# Editing a nanobody against a Brevibacillus FeS cluster biogenesis protein

The target was an FeS cluster biogenesis domain-containing protein from Brevibacillus.

Target sequence: MGKEAGNENMELSVKDAAHSELSKLSFPKDTALRIDVVMSGDCGCAFSVQLAVDELRKNDTLVYQNKIPFCIDLLTKRNLGEVLTIDYNPDQGFTLSSPEELFSDRLRIRTS

Starting nanobody sequence: ELQLVESGGGLVQAGGSLTVSCAASGFTVSDYIMGWSRQAPGKERELVAGITFNGRIAYADTVKGRFTISRDNAKNTLYLQMNSLKPEDTAMYYCARLSPSVSSSGDGFKYWGQGTQVTVSG

The predicted pose of the binder on its target:
């Protein structure tokens, strides 16, 4: 609660299976893997999380885990929480969760 | 303490318009994903409109083009402007703070109000 106040920091855990898959990606200069909330589907009224290679923006929180750069903006962090875990299941894809909830268990990395 | 209070419901003729409001206290609406859901008797609750903290907006196909979600940050209030109302829009309308999880899988509401009844006749 108070120890991560102000959304300056976040705790990101990347499990070994996820790290192995993410290390296959290339990160051009000034890019990172963005944790985001997007509109899901082309005709639905739903929101979902996304992992996407994206250009860094001013005021992103930038976190490295084993040389993989991640970024998240302030309000996304406020909505997802300050403790996040990324894992990978070869049959389904990436997972993103917090201690309180599973946000998705079938994420794909979006790249250009 | 977190509270969401809906108001502005009522009886309206088919083809008419109505705006419902949701006053929030205990948190800032523009910092969160907010939405409107509705539940007709004997039916499951459905999300009809949502707005993210980034200002991204989504609508259910059944209301797209007729309903407009908005917020007034100074009043900490969420709105749903409903135009071209149809009898099938009759429902209890709920304001909610939404989870960014897979809401299309049925889980997405963290906090919600008591609702406001909209009844469309004709």
């Amino acid at each position: 609660m108070g120890k991560e106040a102000g959304n300056e920091n976040m705790e990101l855990s990347v499990k070994d299976a996820a790290h192995s898959e993410l290390s296959k990606l290339s990160f051009p200069k000034d890019t990172a893997l963005r944790i985001d909330v997007v509109m899901s589907g082309d005709c639905g009224c739903a929101f979902s999380v996304q992992l996407a290679v994206d250009e860094l923006r001013k005021n992103d929180t930038l976190v490295y885990q084993n040389k993989i750069p991640f970024c998240i903006d302030l309000l996304t962090k406020r909505n997802l929480g300050e403790v996040l875990t990324i894992d990978y299941n070869p049959d389904q894809g990436f997972t993103l969760s917090s201690p309180e909830e599973l946000f998705s268990d079938r994420l794909r990395i979006r790249t250009s | 303490e977190l509270q969401l209070v809906e108001s502005g419901g009522g009886l309206v003729q088919a083809g008419g318009s109505l705006t419902v409001s949701c006053a929030a206290s205990g948190f800032t609406v523009s910092d969160y994903i907010m939405g409107w859901s509705r539940q007709a008797p004997g039916k499951e609750r459905e999300l009809v409109a949502g707005i993210t903290f980034n200002g991204r907006i989504a609508y259910a196909d059944t209301v797209k083009g007729r309903f407009t979600i908005s917020r007034d940050n100074a009043k900490n209030t969420l709105y749903l402007q409903m135009n071209s109302l149809k009898p099938e829009d009759t429902a209890m309308y709920y304001c909610a703070r939404l989870s960014p999880s897979v809401s299309s899988s049925g889980d997405g509401f963290k906090y919600w109000g008591q609702g406001t009844q909209v009844t469309v006749s004709g």

Every structure and outcome here reflects a computed view of the interface, and none was measured at the bench.

## Variant 1: I33L and D107N

In the starting nanobody, the first template, Ile33 in CDR1 rested against target Phe47 and hydrogen-bonded through its backbone to target Asn79. Asp107 in CDR3 had no steady partner.

The variant came out ahead in the prediction and became the template. Leu33 kept the old contacts and also reached target Val37, while Asn107 settled against target Ala46. Binder Pro100 gained contact with target Phe47 as binder Ala58 lost it, and binder Val102 added a backbone bond to target Leu102. Either edit could have supplied the gain.

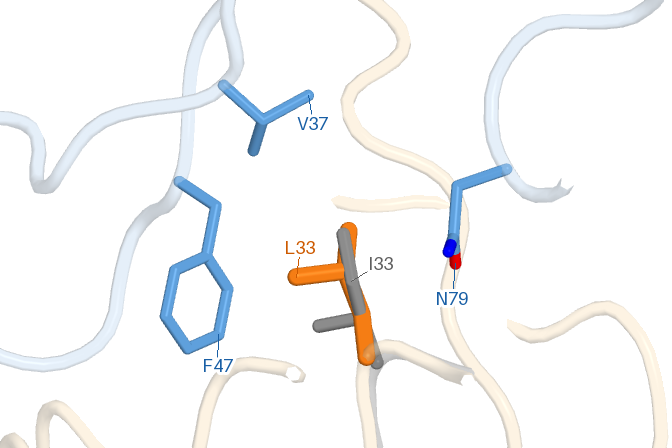
I33L beside target Val37, Phe47 and Asn79, with the old side chain gray, the new one orange and target residues blue. Throughout, dashed lines are the polar contacts of just the one model drawn; the description keeps to bonds found in a majority of the models.

## Variant 2: T52D

Thr52 in CDR2 lay against Phe47, on a strand of the target. Aspartate put the design far ahead in the prediction and was carried forward.

Asp52 touched the same ring, and the differences lay elsewhere. Binder Arg56 hydrogen-bonded to the backbone of target Val37, binder Ala58 met target Ala46, and binder Ser101 bonded to target Glu101, while framework Leu47 left target Cys45. The carboxylate may have helped position CDR2, but its own contact did not explain so large a gain.

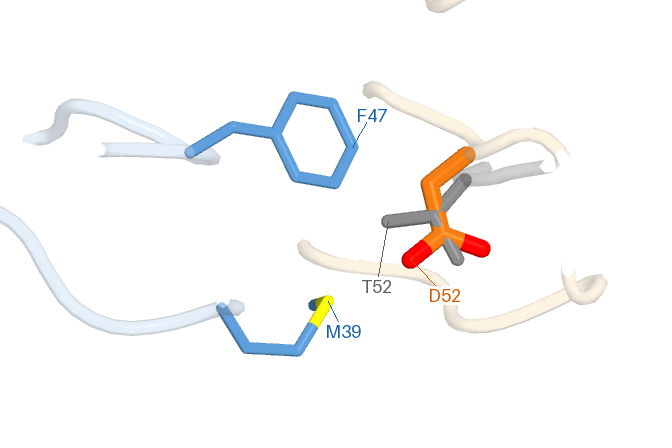
T52D with target Met39 and Phe47.

## Variant 3: L33I and N107D

These edits restored two starting residues. In the template, Leu33 touched target Val37, Phe47 and Asn79, and Asn107 now hydrogen-bonded to the backbone of target Ala46 and Phe47.

The reversion came out behind and was dropped. Ile33 lost target Val37, which binder Phe53 picked up, and Asp107 found no lasting partner. Binder Leu98 also left target Phe47, and binder Ser101 lost its bond to target Glu101. Aspartate lacks asparagine's side-chain hydrogen-bond donor, a plausible cause, though this pair did not separate the edits.

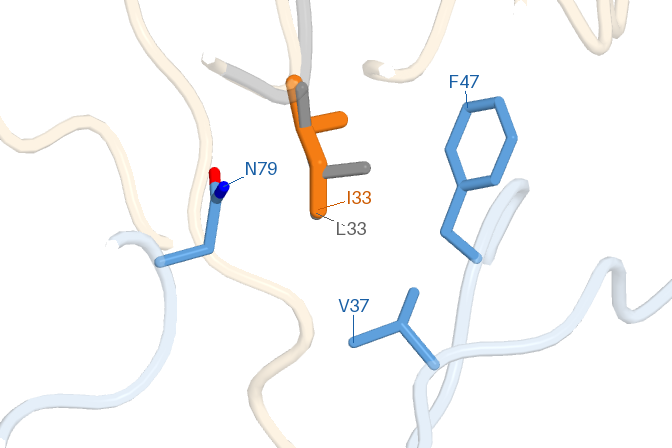
L33I with target Val37, Phe47 and Asn79.

## Variant 4: M34W and S101F

Met34 in CDR1 only grazed target Phe47. Ser101 in CDR3 hydrogen-bonded to target Glu101 and lay against target Phe103.

The prediction placed this variant far behind the template. Trp34 made no steady target contact, and Phe101 kept the contact with target Phe103 but lost the hydrogen bond. Binder Val102 newly touched target Ser48. The missing hydroxyl may have mattered, or tryptophan may have crowded the nanobody core, where position 34 usually points.

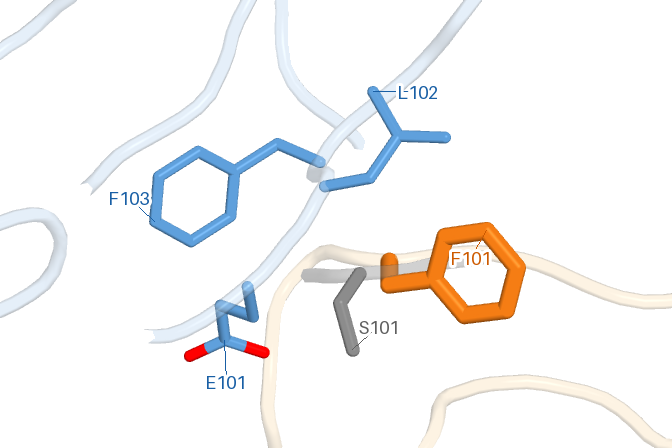
S101F with target Glu101, Leu102 and Phe103.

## Variant 5: V102Q

Val102 in CDR3 shared a backbone-to-backbone hydrogen bond with target Phe103. Glutamine came out about level, so the template kept valine. Gln102 made the same bond, which probably explains the tolerance, since a main-chain interaction can survive a considerable change of side chain.

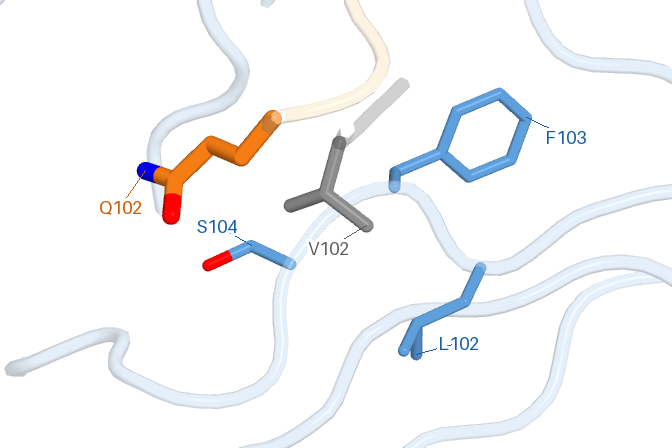
V102Q with target Leu102, Phe103 and Ser104.

## Variant 6: L33F and P100S

Leu33 sat against target Val37 and Phe47, with its backbone bonded to target Asn79. Pro100 in CDR3 nestled among target Val37, Ser48, Val49, Leu80 and Phe103.

This pair fell far behind, and the prediction could not place the binder reliably enough to show new contacts. Serine would give up proline's rigidity and nonpolar surface in a largely hydrophobic patch, while phenylalanine might overfill position 33. Either could have been responsible.

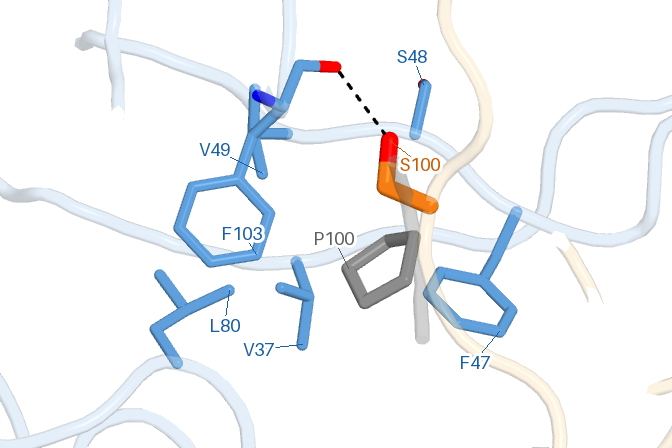
P100S with target Val37, Phe47, Ser48, Val49, Leu80 and Phe103.

## Variant 7: L33Y and I57W

Leu33 spanned target Val37 and Phe47, whereas Ile57 in CDR2 merely brushed target Met39. With both replaced, the design came out far behind.

Tyr33 kept leucine's contacts and also leaned on target Asn79, while Trp57 still hardly reached the target. Framework Leu47 gained target Ala46, but binder Arg56 and Asn107 lost their hydrogen bonds to the target backbone. Added bulk at either site may have shifted the binder enough to break these distance-sensitive bonds.

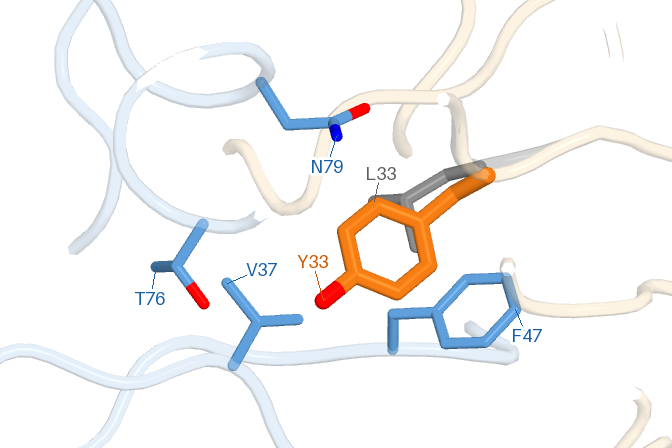
L33Y with target Val37, Phe47, Thr76 and Asn79.

## Variant 8: A58M

Ala58 in CDR2 touched Ala46 in a target loop. Methionine finished roughly even with the template and was not kept. The longer side chain reached target Met39 as well, but binder Asn107 lost its bond to the backbone of target Ala46. The gain and loss may have offset each other.

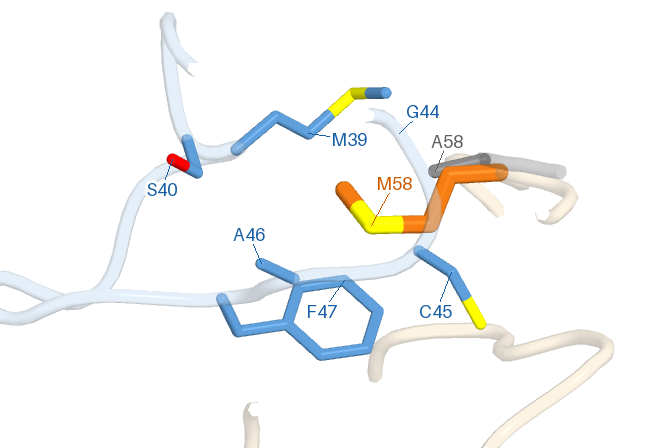
A58M with target Met39, Ser40, Gly44, Cys45, Ala46 and Phe47.

## Variant 9: N107G

Asn107 hydrogen-bonded to the backbone of target Ala46 and Phe47, where a loop runs into a strand. The glycine variant came out behind in the prediction.

Gly107 had no stable contact, and binder Ala58 slipped off target Ala46. This single edit showed that asparagine contributed, probably by pairing its amide with exposed target backbone, although glycine may also have loosened CDR3.

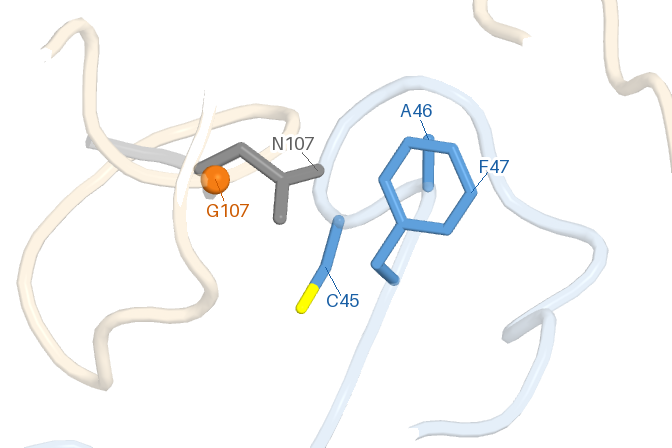
N107G with target Cys45, Ala46 and Phe47.

## Variant 10: L33Q

Leu33 covered target Val37 and Phe47 and bonded through its backbone to target Asn79. Glutamine left the design far behind the template.

Gln33 retained only the Phe47 contact. Binder Arg56 and Ser101 also lost their hydrogen bonds to the target, and binder Ala58 left target Ala46. Glutamine is close to leucine in size, so the likely problem was a polar amide against a hydrophobic surface.

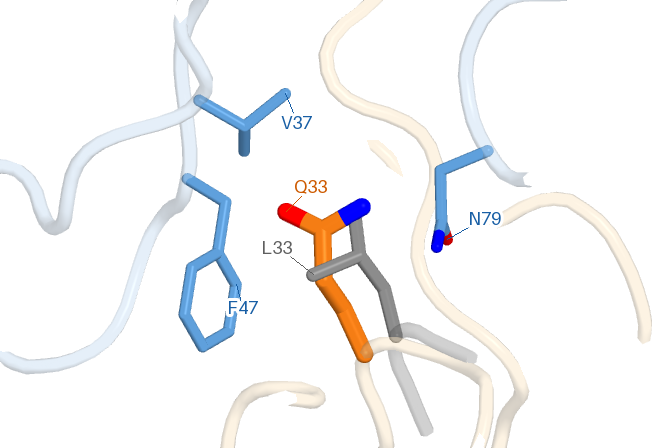
L33Q with target Val37, Phe47 and Asn79.

## Variant 11: D31E

Asp31 in CDR1 faced a target helix, touching Leu75, forming a salt bridge with Arg78 and bonding through its backbone to Asn79. The prediction put glutamate about level, and aspartate stayed. Glu31 reproduced all these contacts, suggesting that the flexible target arginine could accommodate an acid of either length.

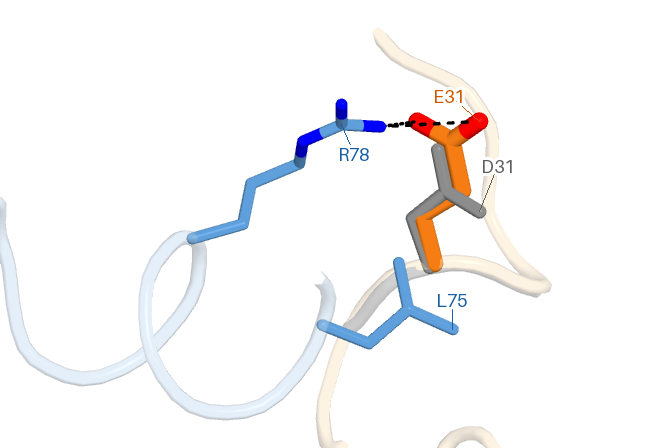
D31E with target Leu75 and Arg78.

## Variant 12: L33I and V102S

Leu33 contacted target Val37, Phe47 and Asn79, while Val102 was bonded to the backbone of target Phe103. This variant landed about even, leaving the template unchanged.

Ser102 kept the backbone bond. As in variant 3, Ile33 gave up target Val37 to binder Phe53, and binder Leu98 left target Phe47. Isoleucine therefore seemed acceptable, which pointed to N107D as the likelier cause of that earlier setback.

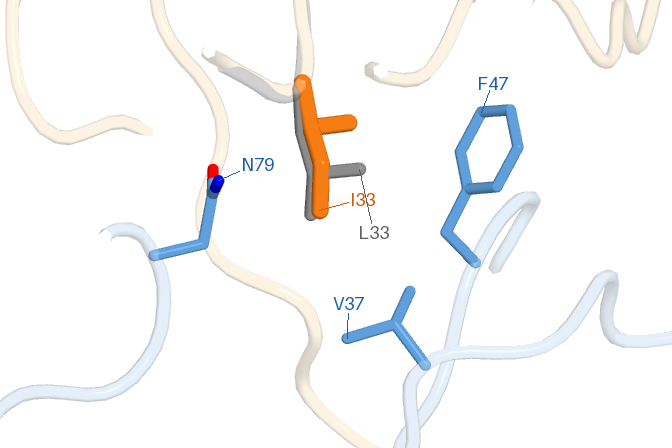
L33I beside target Val37, Phe47 and Asn79.

## Variant 13: G50D and F53V

Both edits lay in CDR2. Gly50 skimmed target Ala46 and Phe47, and Phe53 rested on the target helix at Leu75, Thr76 and Asn79.

The pair came out far behind, with no trustworthy arrangement of the complex. Valine may have been too small to cover the helix, or aspartate may have forced a charge into the space that glycine left open.

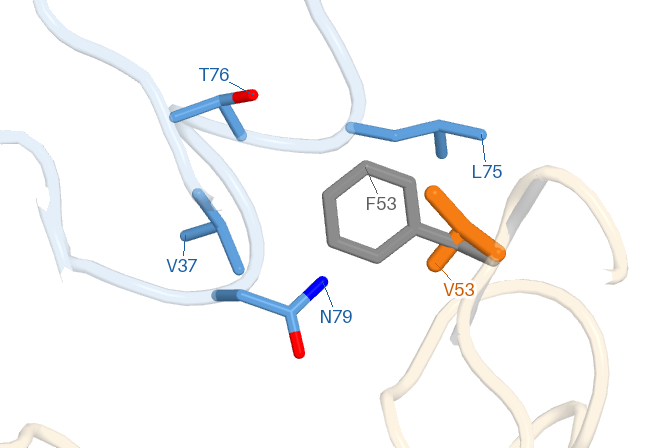
F53V, with the variant laid onto the earlier design's pose, beside target Val37, Leu75, Thr76 and Asn79.

## Variant 14: S105G

Ser105 in CDR3 had no persistent contact with the target. Glycine came out neither clearly ahead nor behind, and the template stood. Gly105 was similarly unengaged, although framework Leu47 gained target Ala46. The serine side chain apparently contributed little.

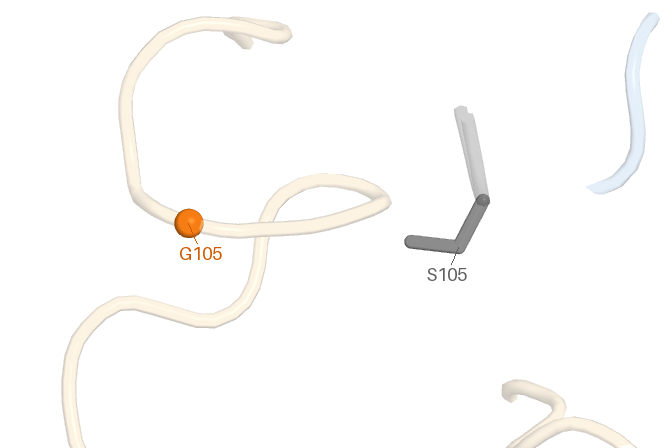
S105G, with the old binder laid onto the new pose and no target residue close enough to draw.

## Variant 15: S101T and V102A

Binder Ser101 bonded to target Glu101 and touched target Phe103, whose backbone paired with binder Val102. The result was roughly a tie, and neither edit was kept.

Thr101 preserved the bond to target Glu101 but lost the Phe103 contact. Ala102 had no steady partner, and binder Asn107 lost its bond to target Ala46. Retaining a hydroxyl at 101 may have been sufficient, and the backbone bond at 102 looked dispensable.

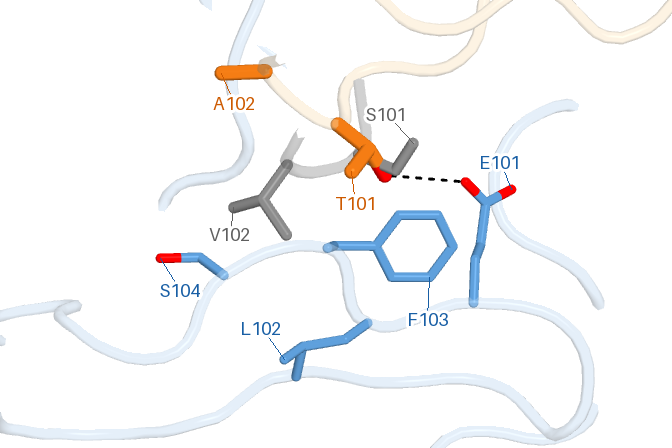
S101T and V102A with target Glu101, Leu102, Phe103 and Ser104.

## Variant 16: S105G and G108R

Neither Ser105 nor Gly108 in CDR3 had a steady target contact. Together, the edits came out ahead in the prediction, and both entered the template.

Arg108 formed a salt bridge with target Glu101, while Gly105 only brushed target Gly44. Binder Leu47 and Val102 met target Cys45, binder Asp52 reached target Met39, and the backbone bond at binder position 102 disappeared. Since S105G alone had changed little, the gain probably came from placing arginine beside the target's acid, perhaps helped by glycine's flexibility.

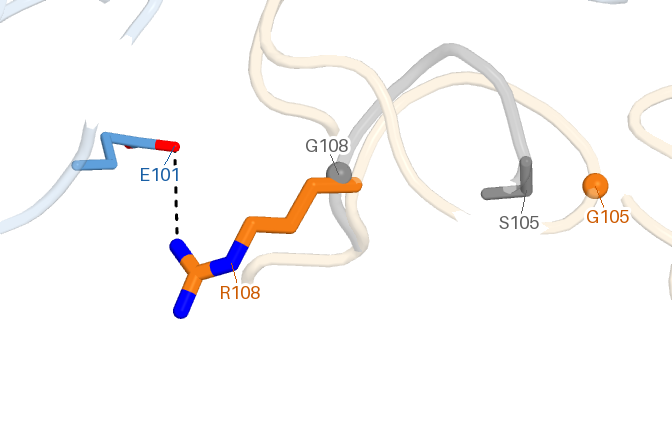
S105G and G108R with target Glu101.

## Variant 17: D52I and F53I

Asp52 touched target Met39 and Phe47, and Phe53 covered target Leu75, Thr76 and Asn79. The double isoleucine variant finished far behind and was discarded.

Ile52 kept aspartate's contacts, but Ile53 held only Leu75. Binder Arg56 and Ser99 lost their hydrogen bonds to target Val37 and Glu101, respectively, and binder Ala58 left target Ala46. New CDR3 contacts with target Glu101 and Leu102 did not compensate. Reduced helix coverage and loss of aspartate's indirect effect were both plausible causes.

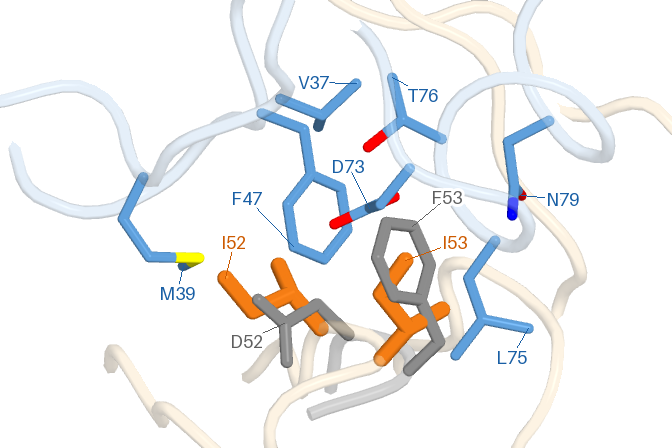
D52I and F53I with target Val37, Met39, Phe47, Asp73, Leu75, Thr76 and Asn79.

## The final design: I33L, T52D, S105G, D107N and G108R

Variant 16 was the best overall. It came out far ahead of the starting nanobody, with a confidently predicted interface.

Final sequence: ELQLVESGGGLVQAGGSLTVSCAASGFTVSDYLMGWSRQAPGKERELVAGIDFNGRIAYADTVKGRFTISRDNAKNTLYLQMNSLKPEDTAMYYCARLSPSVSSGGNRFKYWGQGTQVTVSG

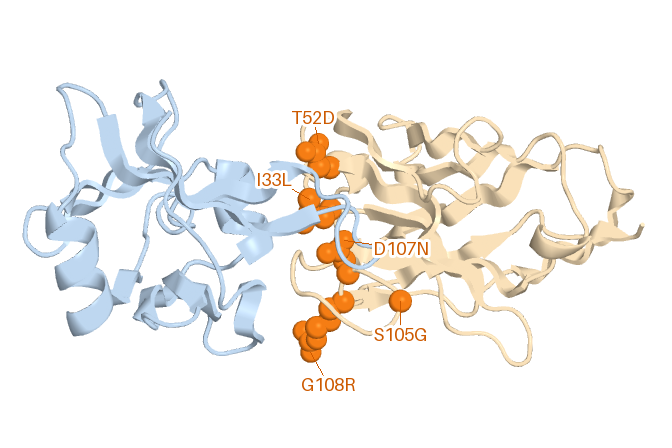
The final complex, with the target pale blue, the binder pale orange and side chains that differ from the start as orange spheres.

## What this target wants from a binder

The predictions favored a medium-sized aliphatic residue at binder position 33, facing target Val37 and Phe47. Leucine suited it, and isoleucine appeared tolerable. The best design also kept Pro100 in the neighboring hydrophobic patch and Phe53 on the target helix, though neither was tested alone.

Around this center, the predictions favored specific polar residues: aspartate over threonine at 52, asparagine at 107 against the backbone of target Ala46 and Phe47, and either acid at 31 opposite target Arg78. Target Glu101 was best met by hydroxyls at binder positions 99 and 101 and positive charges at 108 and 110. Binder positions 58, 102 and 105 tolerated the substitutions tried.

The clearest things to avoid were glutamine at 33 and loss of the amide at 107. The predictions also disfavored aromatics at 33, 34, 57 or 101, serine at 100, aspartate at 50, isoleucine at 52 and smaller side chains at 53, but those came only in paired edits, so their individual costs remained uncertain.